# Substitutions in a minibinder against Persephonella Cas2

The binder covered a surface of the CRISPR-associated endoribonuclease Cas2 from Persephonella that was built mainly from β-strands, with aliphatic and aromatic side chains at its centre and a helix and charged loops at its margins. The 92-residue minibinder laid a short strand along the edge of this sheet and two helices across its face. Nothing was tested at the bench, and all structures and effects on binding described here were computed predictions.

Target sequence: MKYLIVYDVADNKRRRKLFKLLLGYGLNVELSVFETVLDKKSLKALTSQIRQIINSKEDVVYIFPYFKEPLRNGVYKGKNYGDIFI

Starting binder sequence: MIVYGEGDIIPIGDEGAGRLKLPEAKKAFLKLVRMAFDLAESQEEKERLARRFRKFVRLHRRLARRELPPEDARKVEAFLRRVERLVERLLQ

Co-folded model of the target and the binder:
């Protein structure tokens, strides 16, 4: 499943740590916005790691399931993730 | 307990409606809406996005009315109406 991740983290150190984590999972498409492809297991792992980084009283992270419509013959088209089709 | 279905927006942090009174939560959510519509490549995708954002709004309206003091619930409701208007503008 493809996800859009948007965040607003108040503390600079926590924000850098979250950014570094998200670079391991996907593509930074805009300031504080990532795009990634995850299965259910990886989503649970990422969610757990995010919870360990953020301050739940000050910080916000939204994970939004998002897809591009498949083209003819089911070929996916969207932002370039060269290895999305593993 | 609130159970988000597959394809729902997943907030991380405080999971109640009260987080939507935070400026950071409002800013992040409006950014999510704008980015999702910017990335949509067809009217059909935009219509699916609108349905999903409207579902989020309806859920959080109910939670805010049930769980928050009246003054906080009014602030969240005002934000949710702003989200609804934005979604309708971007859908067109």
């Amino acid at each position: 499943m493809k996800y859009l991740i948007v965040y607003d983290v108040a503390d600079n150190k926590r924000r850098r740590k979250l950014f570094k984590l998200l670079l391991g999972y996907g593509l930074n498409v805009e300031l504080s916005v990532f795009e990634t492809v995850l299965d259910k297991k990886s989503l649970k792992a990422l969610t757990s790691q995010i919870r360990q980084i953020i301050n739940s009283k000050e910080d916000v992270v939204y994970i939004f399931p998002y897809f591009k419509e498949p083209l003819r013959n089911g070929v996916y088209k969207g932002k370039n993730y060269g290895d999305i089709f593993i | 307990m609130i159970v988000y279905g597959e394809g729902d927006i997943i907030p991380i942090g405080d999971e109640g409606a009260g987080r939507l009174k935070l400026p950071e939560a409002k800013k992040a959510f409006l950014k999510l809406v704008r980015m999702a519509f910017d990335l949509a490549e067809s009217q059909e995708e935009k219509e699916r996005l609108a349905r999903r954002f409207r579902k989020f709004v309806r859920l959080h309206r109910r939670l805010a009315r049930r769980e928050l003091p009246p003054e906080d619930a009014r602030k969240v409701e005002a934000f949710l109406r702003r989200v609804e208007r934005l979604v309708e503008r971007l859908l067109q």

Each mutant was made from, and compared with, the best design available at that point, termed the reference. The starting binder was the first reference.

## K27F and E44Y

The pair K27F and E44Y had no appreciable predicted effect on binding to Cas2. Binder Lys27, in the second helix, had formed a salt bridge with target Asp8, which phenylalanine only grazed. Position 44, in the third helix, made no lasting contact with either side chain. Elsewhere, binder Ile12 lost its packing against target Val61, and binder Glu15 its salt bridge with target Arg51. The contacts did not explain why these losses were tolerated, and the pair was not carried forward.

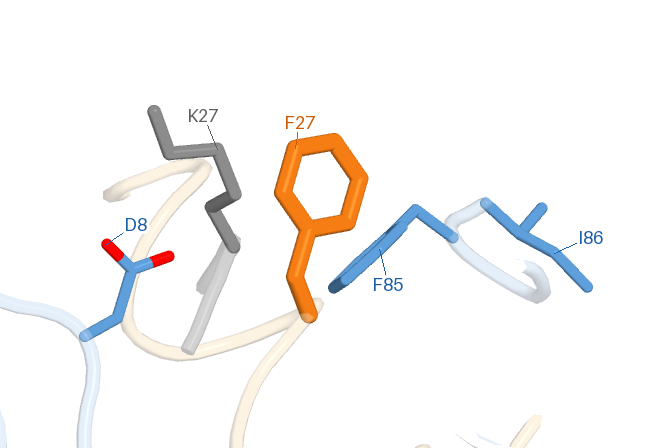
K27F beside target Asp8, Phe85 and Ile86, with the old side chain in gray, the new one in orange and target residues in blue. The close-ups each come from a single predicted structure, whose polar contacts are dashed; the description keeps to bonds found in a majority of the models.

## E24R

Predicted binding of Cas2 improved greatly after E24R. Binder Glu24, in the second helix, had rested against target Asp8, placing like charges together. Arginine formed a salt bridge with that aspartate and also reached target Ala10. Exchanging repulsion for attraction probably accounted for the gain, which came even though binder Glu15 lost its salt bridge with target Arg51. This mutant became the reference.

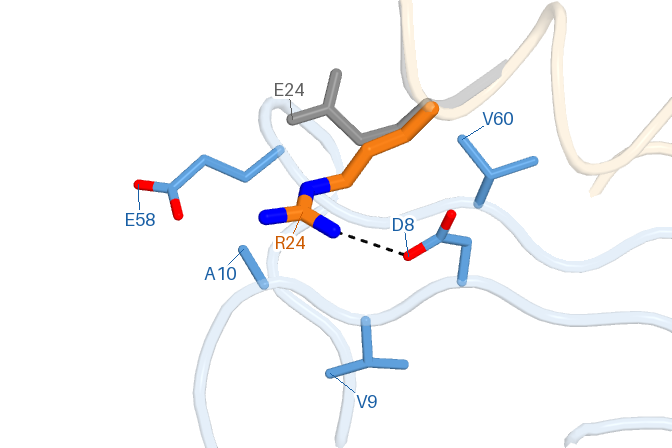
E24R with target Asp8, Val9, Ala10, Glu58 and Val60.

## E41Q and E45H

The modelled complex suggested that E41Q with E45H left binding essentially unchanged. Binder Glu41, in the loop after the second helix, had paired with target Lys68, whereas the neutral glutamine only brushed target Glu69. In the third helix, binder Glu45 had hydrogen-bonded to the backbone of target Glu69, and histidine made only marginal contact with target Phe67. These polar interactions seemed to contribute little, perhaps because water competed for them. The reference was retained.

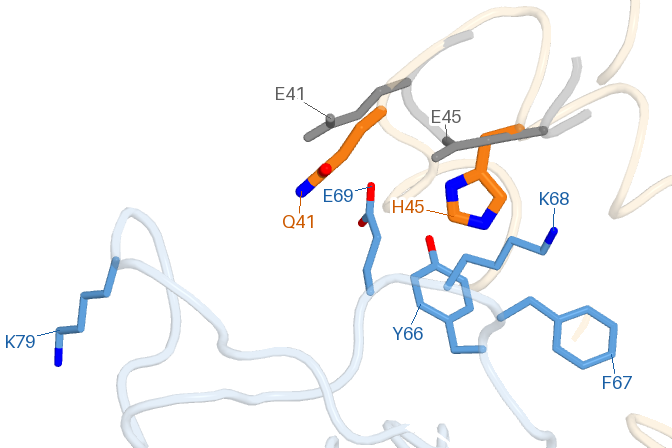
E41Q and E45H near target Tyr66, Phe67, Lys68 and Glu69.

## A28L and L39F

The mutant carrying A28L and L39F was predicted to be a far weaker binder than the reference. Both substitutions enlarged side chains on the second helix. Binder Ala28 had touched target Tyr62, and leucine additionally met target Val6, Tyr7 and Val60. At binder position 39, phenylalanine kept contact with target Leu4 but left Tyr66 for Tyr76 and Tyr81, and a backbone hydrogen bond to target Lys68 disappeared.

The whole binder shifted. Despite some new contacts, its Lys27 lost the salt bridge with target Asp8, and its Ile10 and Lys31 ceased to pack against target Ile63 and Val6, respectively. Added bulk plausibly unseated the helix, although neither substitution could be blamed alone. Both were discarded.

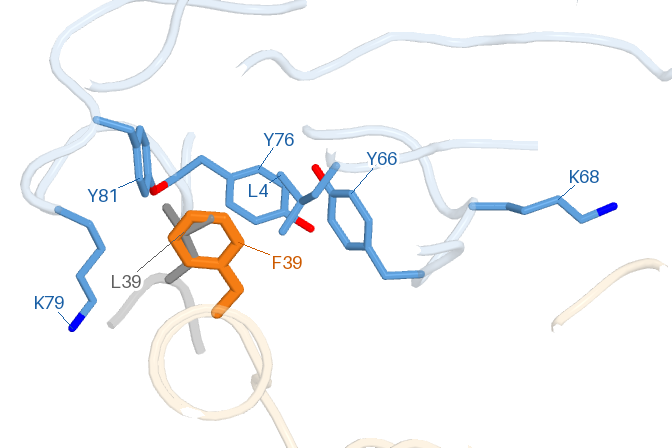
L39F among target Leu4, Tyr66, Lys68, Tyr76 and Tyr81.

## K27R and L49V

Together, K27R and L49V were computed to be favorable for binding to Cas2. Binder Arg27 preserved the salt bridge with target Asp8, and the smaller Val49, in the third helix, still lay against target Phe64. Binder Arg24 gained a hydrogen bond to the backbone of target Glu58, while binder Ile10 lost its packing against target Ile63. A better arrangement of basic side chains around the aspartate was one possible cause and a better fit at the phenylalanine another, but the two could not be separated. Both substitutions entered the reference, alongside E24R.

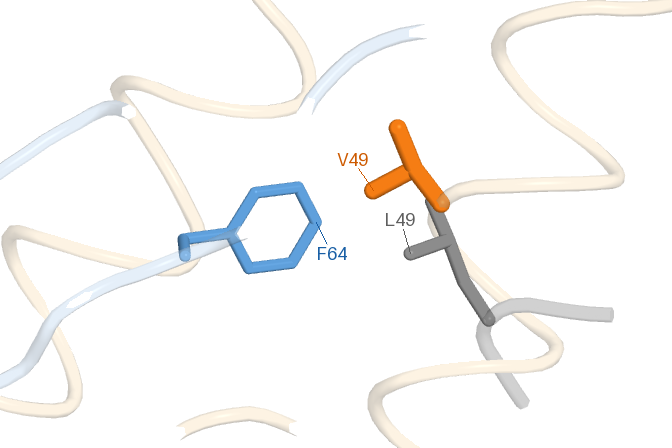
L49V beside target Phe64.

## E6D

After E6D, predicted binding remained comparable. Binder Glu6, in a loop, had touched target Met1, whereas the shorter aspartate kept the charge but had no persistent partner. This contact with the target's amino terminus appeared dispensable, and the reference stood.

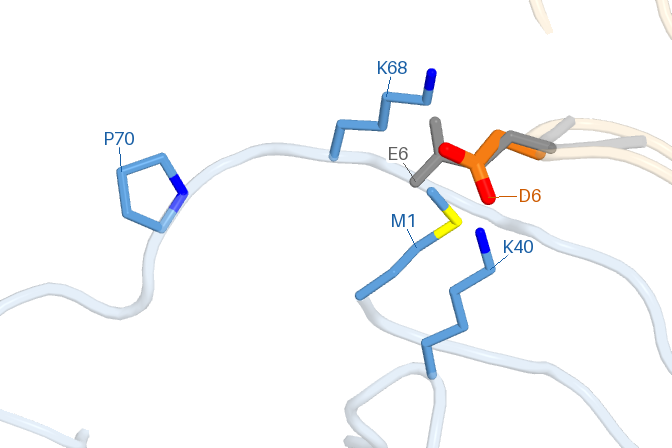
E6D with target Met1, Lys40, Lys68 and Pro70.

## L39Y

In the modelled complex, L39Y neither tightened nor loosened binding appreciably. Tyrosine retained the leucine's contacts with target Leu4 and Tyr66, and added packing and a hydrogen bond to target Glu35. The new bond may merely have repaid the cost of removing water from its partners. Tolerance of a ring here hinted that A28L had contributed to the earlier loss with L39F, though both the ring and the reference differed. Leucine was kept.

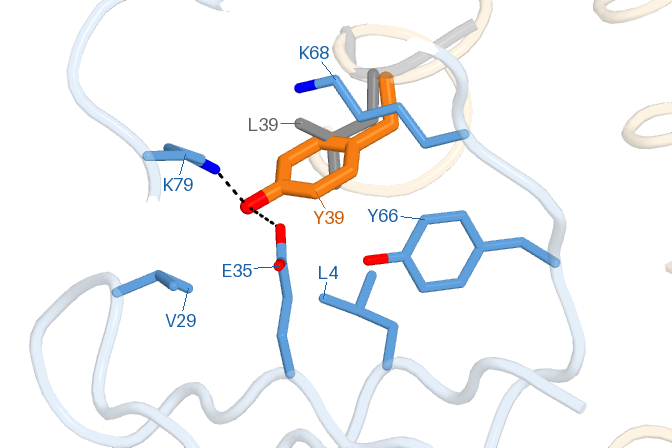
L39Y near target Leu4, Glu35 and Tyr66, with the old binder superimposed on the new pose.

## L32Y

As a variant of the reference, L32Y was a much weaker predicted binder. Binder Leu32, midway along the second helix, had nestled among target Leu4, Val6, Tyr62 and Phe64. Tyrosine hydrogen-bonded to the backbone of target Pro65 but gave up Val6 and Tyr62. Other contacts rearranged, with binder Arg24 and Ala25 losing their hydrogen bonds to target Glu58 and Tyr62, respectively. A long, rigid ring with a polar tip probably fitted this hydrophobic patch less well than branched leucine, and the substitution was dropped.

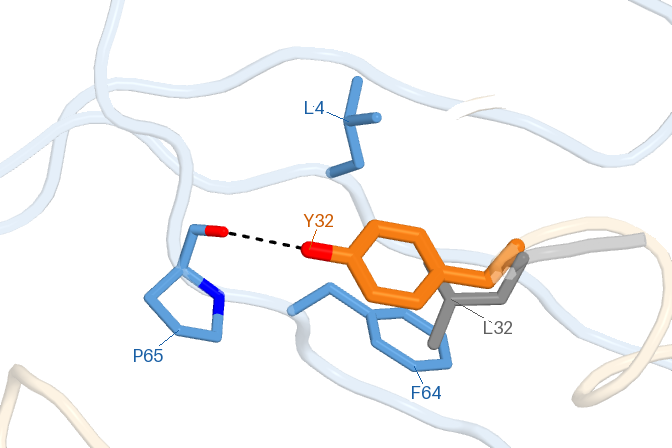
L32Y with target Leu4, Phe64 and Pro65, the old binder being overlaid on the new pose.

## D14P

The predicted effect of D14P on binding was favorable. Binder Asp14, in the loop following the strand, had shared a backbone hydrogen bond with target Ser56. Proline, which has no amide hydrogen, lost that bond and instead rested against target Ser56 and Lys57. It may have helped by stiffening the loop, by adding packing, or by removing a negative charge near target Glu58 and Asp59. D14P was added to the reference.

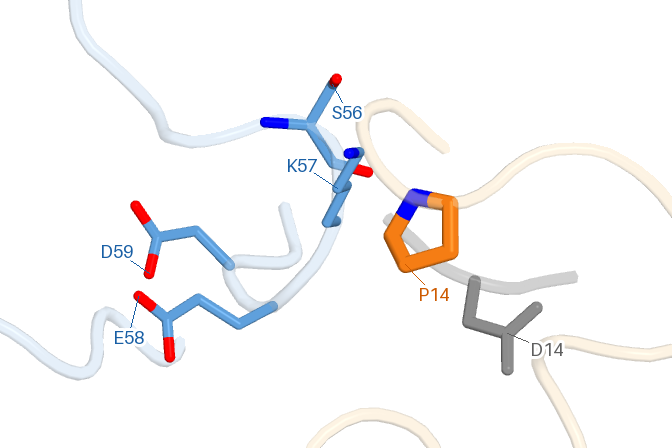
D14P beside target Ser56, Lys57, Glu58 and Asp59.

## E41D and R52K

Binding was expected to remain comparable after E41D and R52K. Both preserved charge, yet binder Asp41 did not maintain the salt bridge with target Lys68. In the third helix, binder Lys52 still lay against target Phe64 and Pro65 but lacked the arginine's hydrogen bond to the proline backbone. Neither polar interaction appeared essential, and the reference was unchanged.

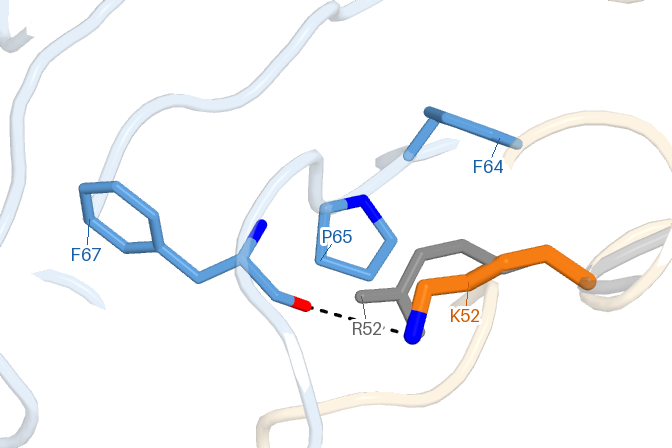
R52K near target Phe64, Pro65 and Phe67, with the old binder superimposed on the new pose.

## A25Q

The modelled complex suggested that A25Q loosened binding relative to the reference. The backbone of binder Ala25, in the second helix, had hydrogen-bonded to target Tyr62. Glutamine touched target Val60, but the bond was lost. Since the backbone chemistry was the same, the larger side chain presumably hindered the close approach that alanine allowed. Alanine was retained.

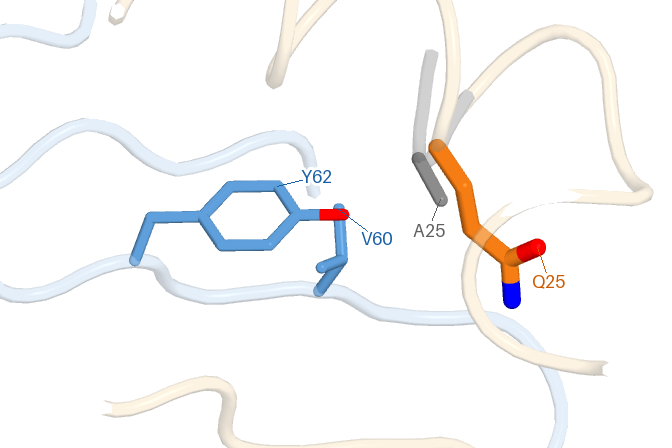
A25Q with target Val60 and Tyr62.

## L20D

The L20D mutant was computed to be a far weaker binder of Cas2. Binder Leu20, in the first helix, had only skimmed target Tyr62, and aspartate made no stable contact, so the direct change was small. However, binder Pro14 lost contact with target Ser56 and Lys57, and binder Arg24 lost its hydrogen bond to target Glu58, although binder Ile12 gained contact with target Ile63. Leucine may have supported this region of the binder from within, a role poorly suited to a charged residue. The mutant was set aside.

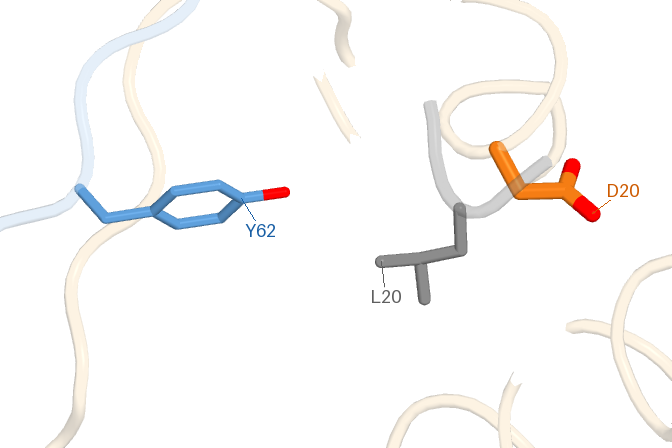
L20D beside target Tyr62.

## D38M

D38M had no evident effect on predicted binding. Neither aspartate nor methionine at this position in the binder's second helix engaged the target consistently, so the added hydrophobic surface apparently went unused. The reference stayed as it was.

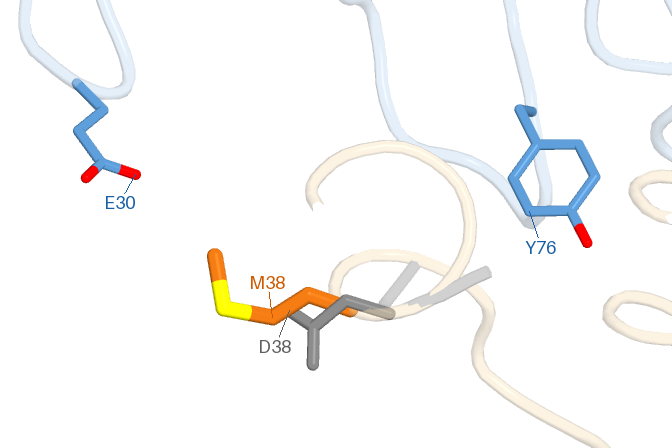
D38M with target Glu30 and Tyr76.

## E41R

Modelled binding stayed comparable after E41R. Reversing the charge abolished the salt bridge with target Lys68, and binder Arg41 found no lasting replacement. In agreement with the glutamine and aspartate mutants, this single substitution suggested that the bridge was worth little. It was not carried forward.

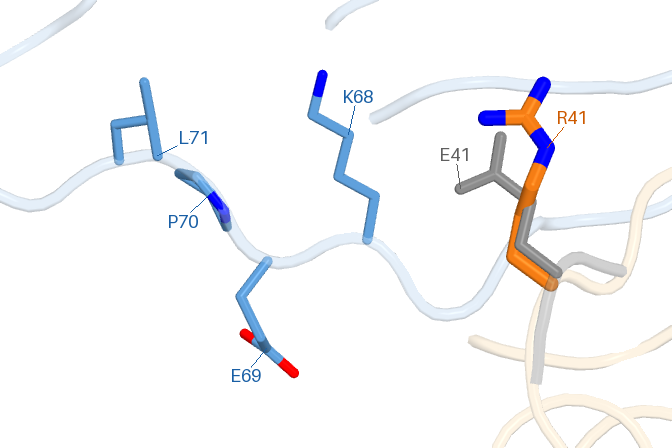
E41R near target Lys68, Glu69, Pro70 and Leu71.

## A36T

The computed complex indicated that A36T did not materially change binding. Like alanine, binder Thr36 in the second helix contacted target Phe64. Its backbone gained a hydrogen bond to target Tyr66, while binder Leu32 lost contact with target Leu4, and these changes may have offset each other. The reference kept alanine.

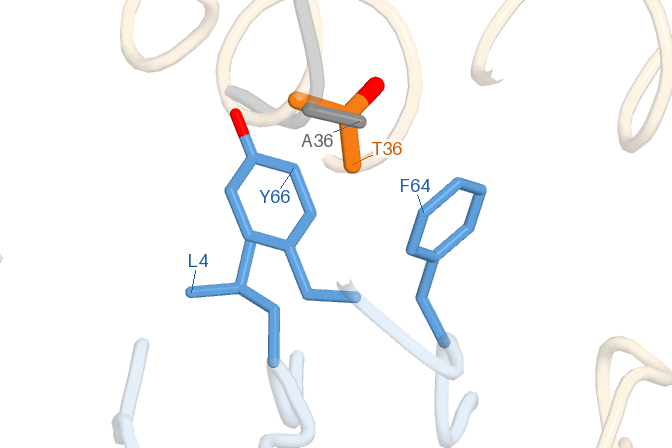
A36T among target Leu4, Phe64 and Tyr66.

## I10V

I10V was predicted to be about as effective a binder as the reference. Both residues at this position in the binder's strand formed a backbone hydrogen bond with target Ile63, as expected of β-branched residues that suit an extended chain. New contacts of binder Ile12 with target Ile63, and of binder Ala25 with target Val60, brought no evident advantage. Isoleucine remained.

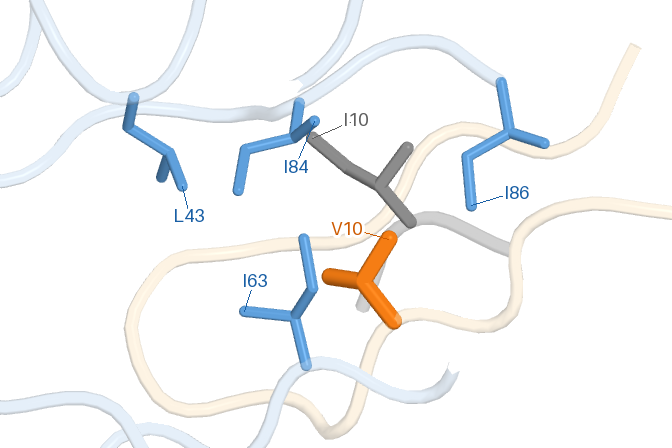
I10V with target Leu43, Ile63, Ile84 and Ile86.

## D38L and R48E

In combination, D38L and R48E were neutral for predicted binding. Leucine at binder position 38, like methionine, had no regular partner on the target. In the third helix, binder Glu48 lay against target Phe67 as arginine had, suggesting that this contact did not depend on the sign of the charge. Neither substitution was adopted.

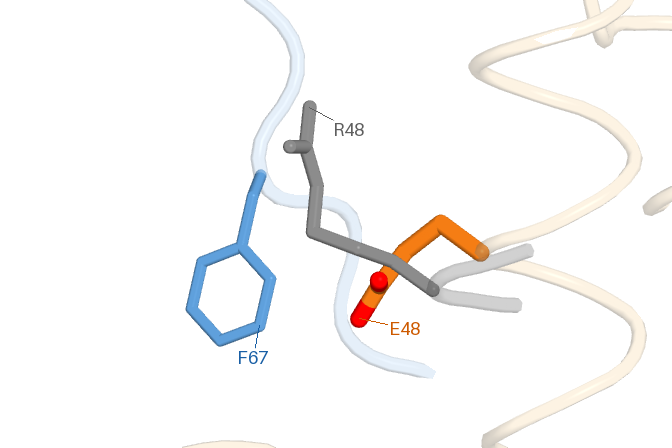
R48E beside target Phe67.

## The design combining D14P, E24R, K27R and L49V

The best design overall carried D14P, E24R, K27R and L49V. It was predicted to bind far better than the starting binder, and its interface was modelled with confidence.

Final binder sequence: MIVYGEGDIIPIGPEGAGRLKLPRAKRAFLKLVRMAFDLAESQEEKERVARRFRKFVRLHRRLARRELPPEDARKVEAFLRRVERLVERLLQ

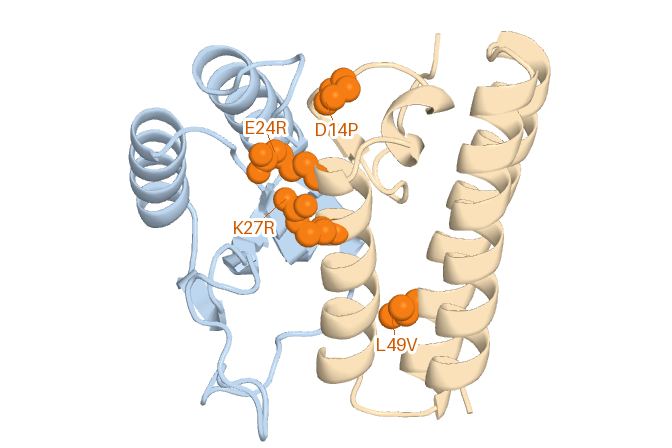
The whole final complex, with the target in pale blue, the binder in pale orange and the side chains that differ from the start as orange spheres.

Taken together, the predictions favored a binder that paired its backbone with the edge of the Cas2 sheet and covered the face with closely fitting nonpolar side chains. Binder positions 10 and 12 bonded to target Ile63 and Val61, with isoleucine or valine serving at position 10. Binder Leu32 occupied the central patch, binder Pro11, Ala28 and Phe29 met target Tyr62, and binder Ile9, Ala36, Val49, Arg52 and Phe53 surrounded target Phe64. At the margins, the predictions favored arginine at binder position 24, opposite target Asp8, and proline at position 14, beside target Ser56 and Lys57. Binder Arg27 and Val49 were supported only as a pair.

The predictions disfavored glutamate at binder position 24, tyrosine at 32, glutamine in place of the small Ala25, simultaneous enlargement of positions 28 and 39, and aspartate in place of Leu20, despite that leucine's slight contact with the target. The substitutions tried at binder positions 6, 38, 41, 44, 45 and 48 made little difference. Complementary charge at target Asp8 and an undisturbed fit over the sheet thus appeared to matter more for predicted binding than additional polar contacts at the rim.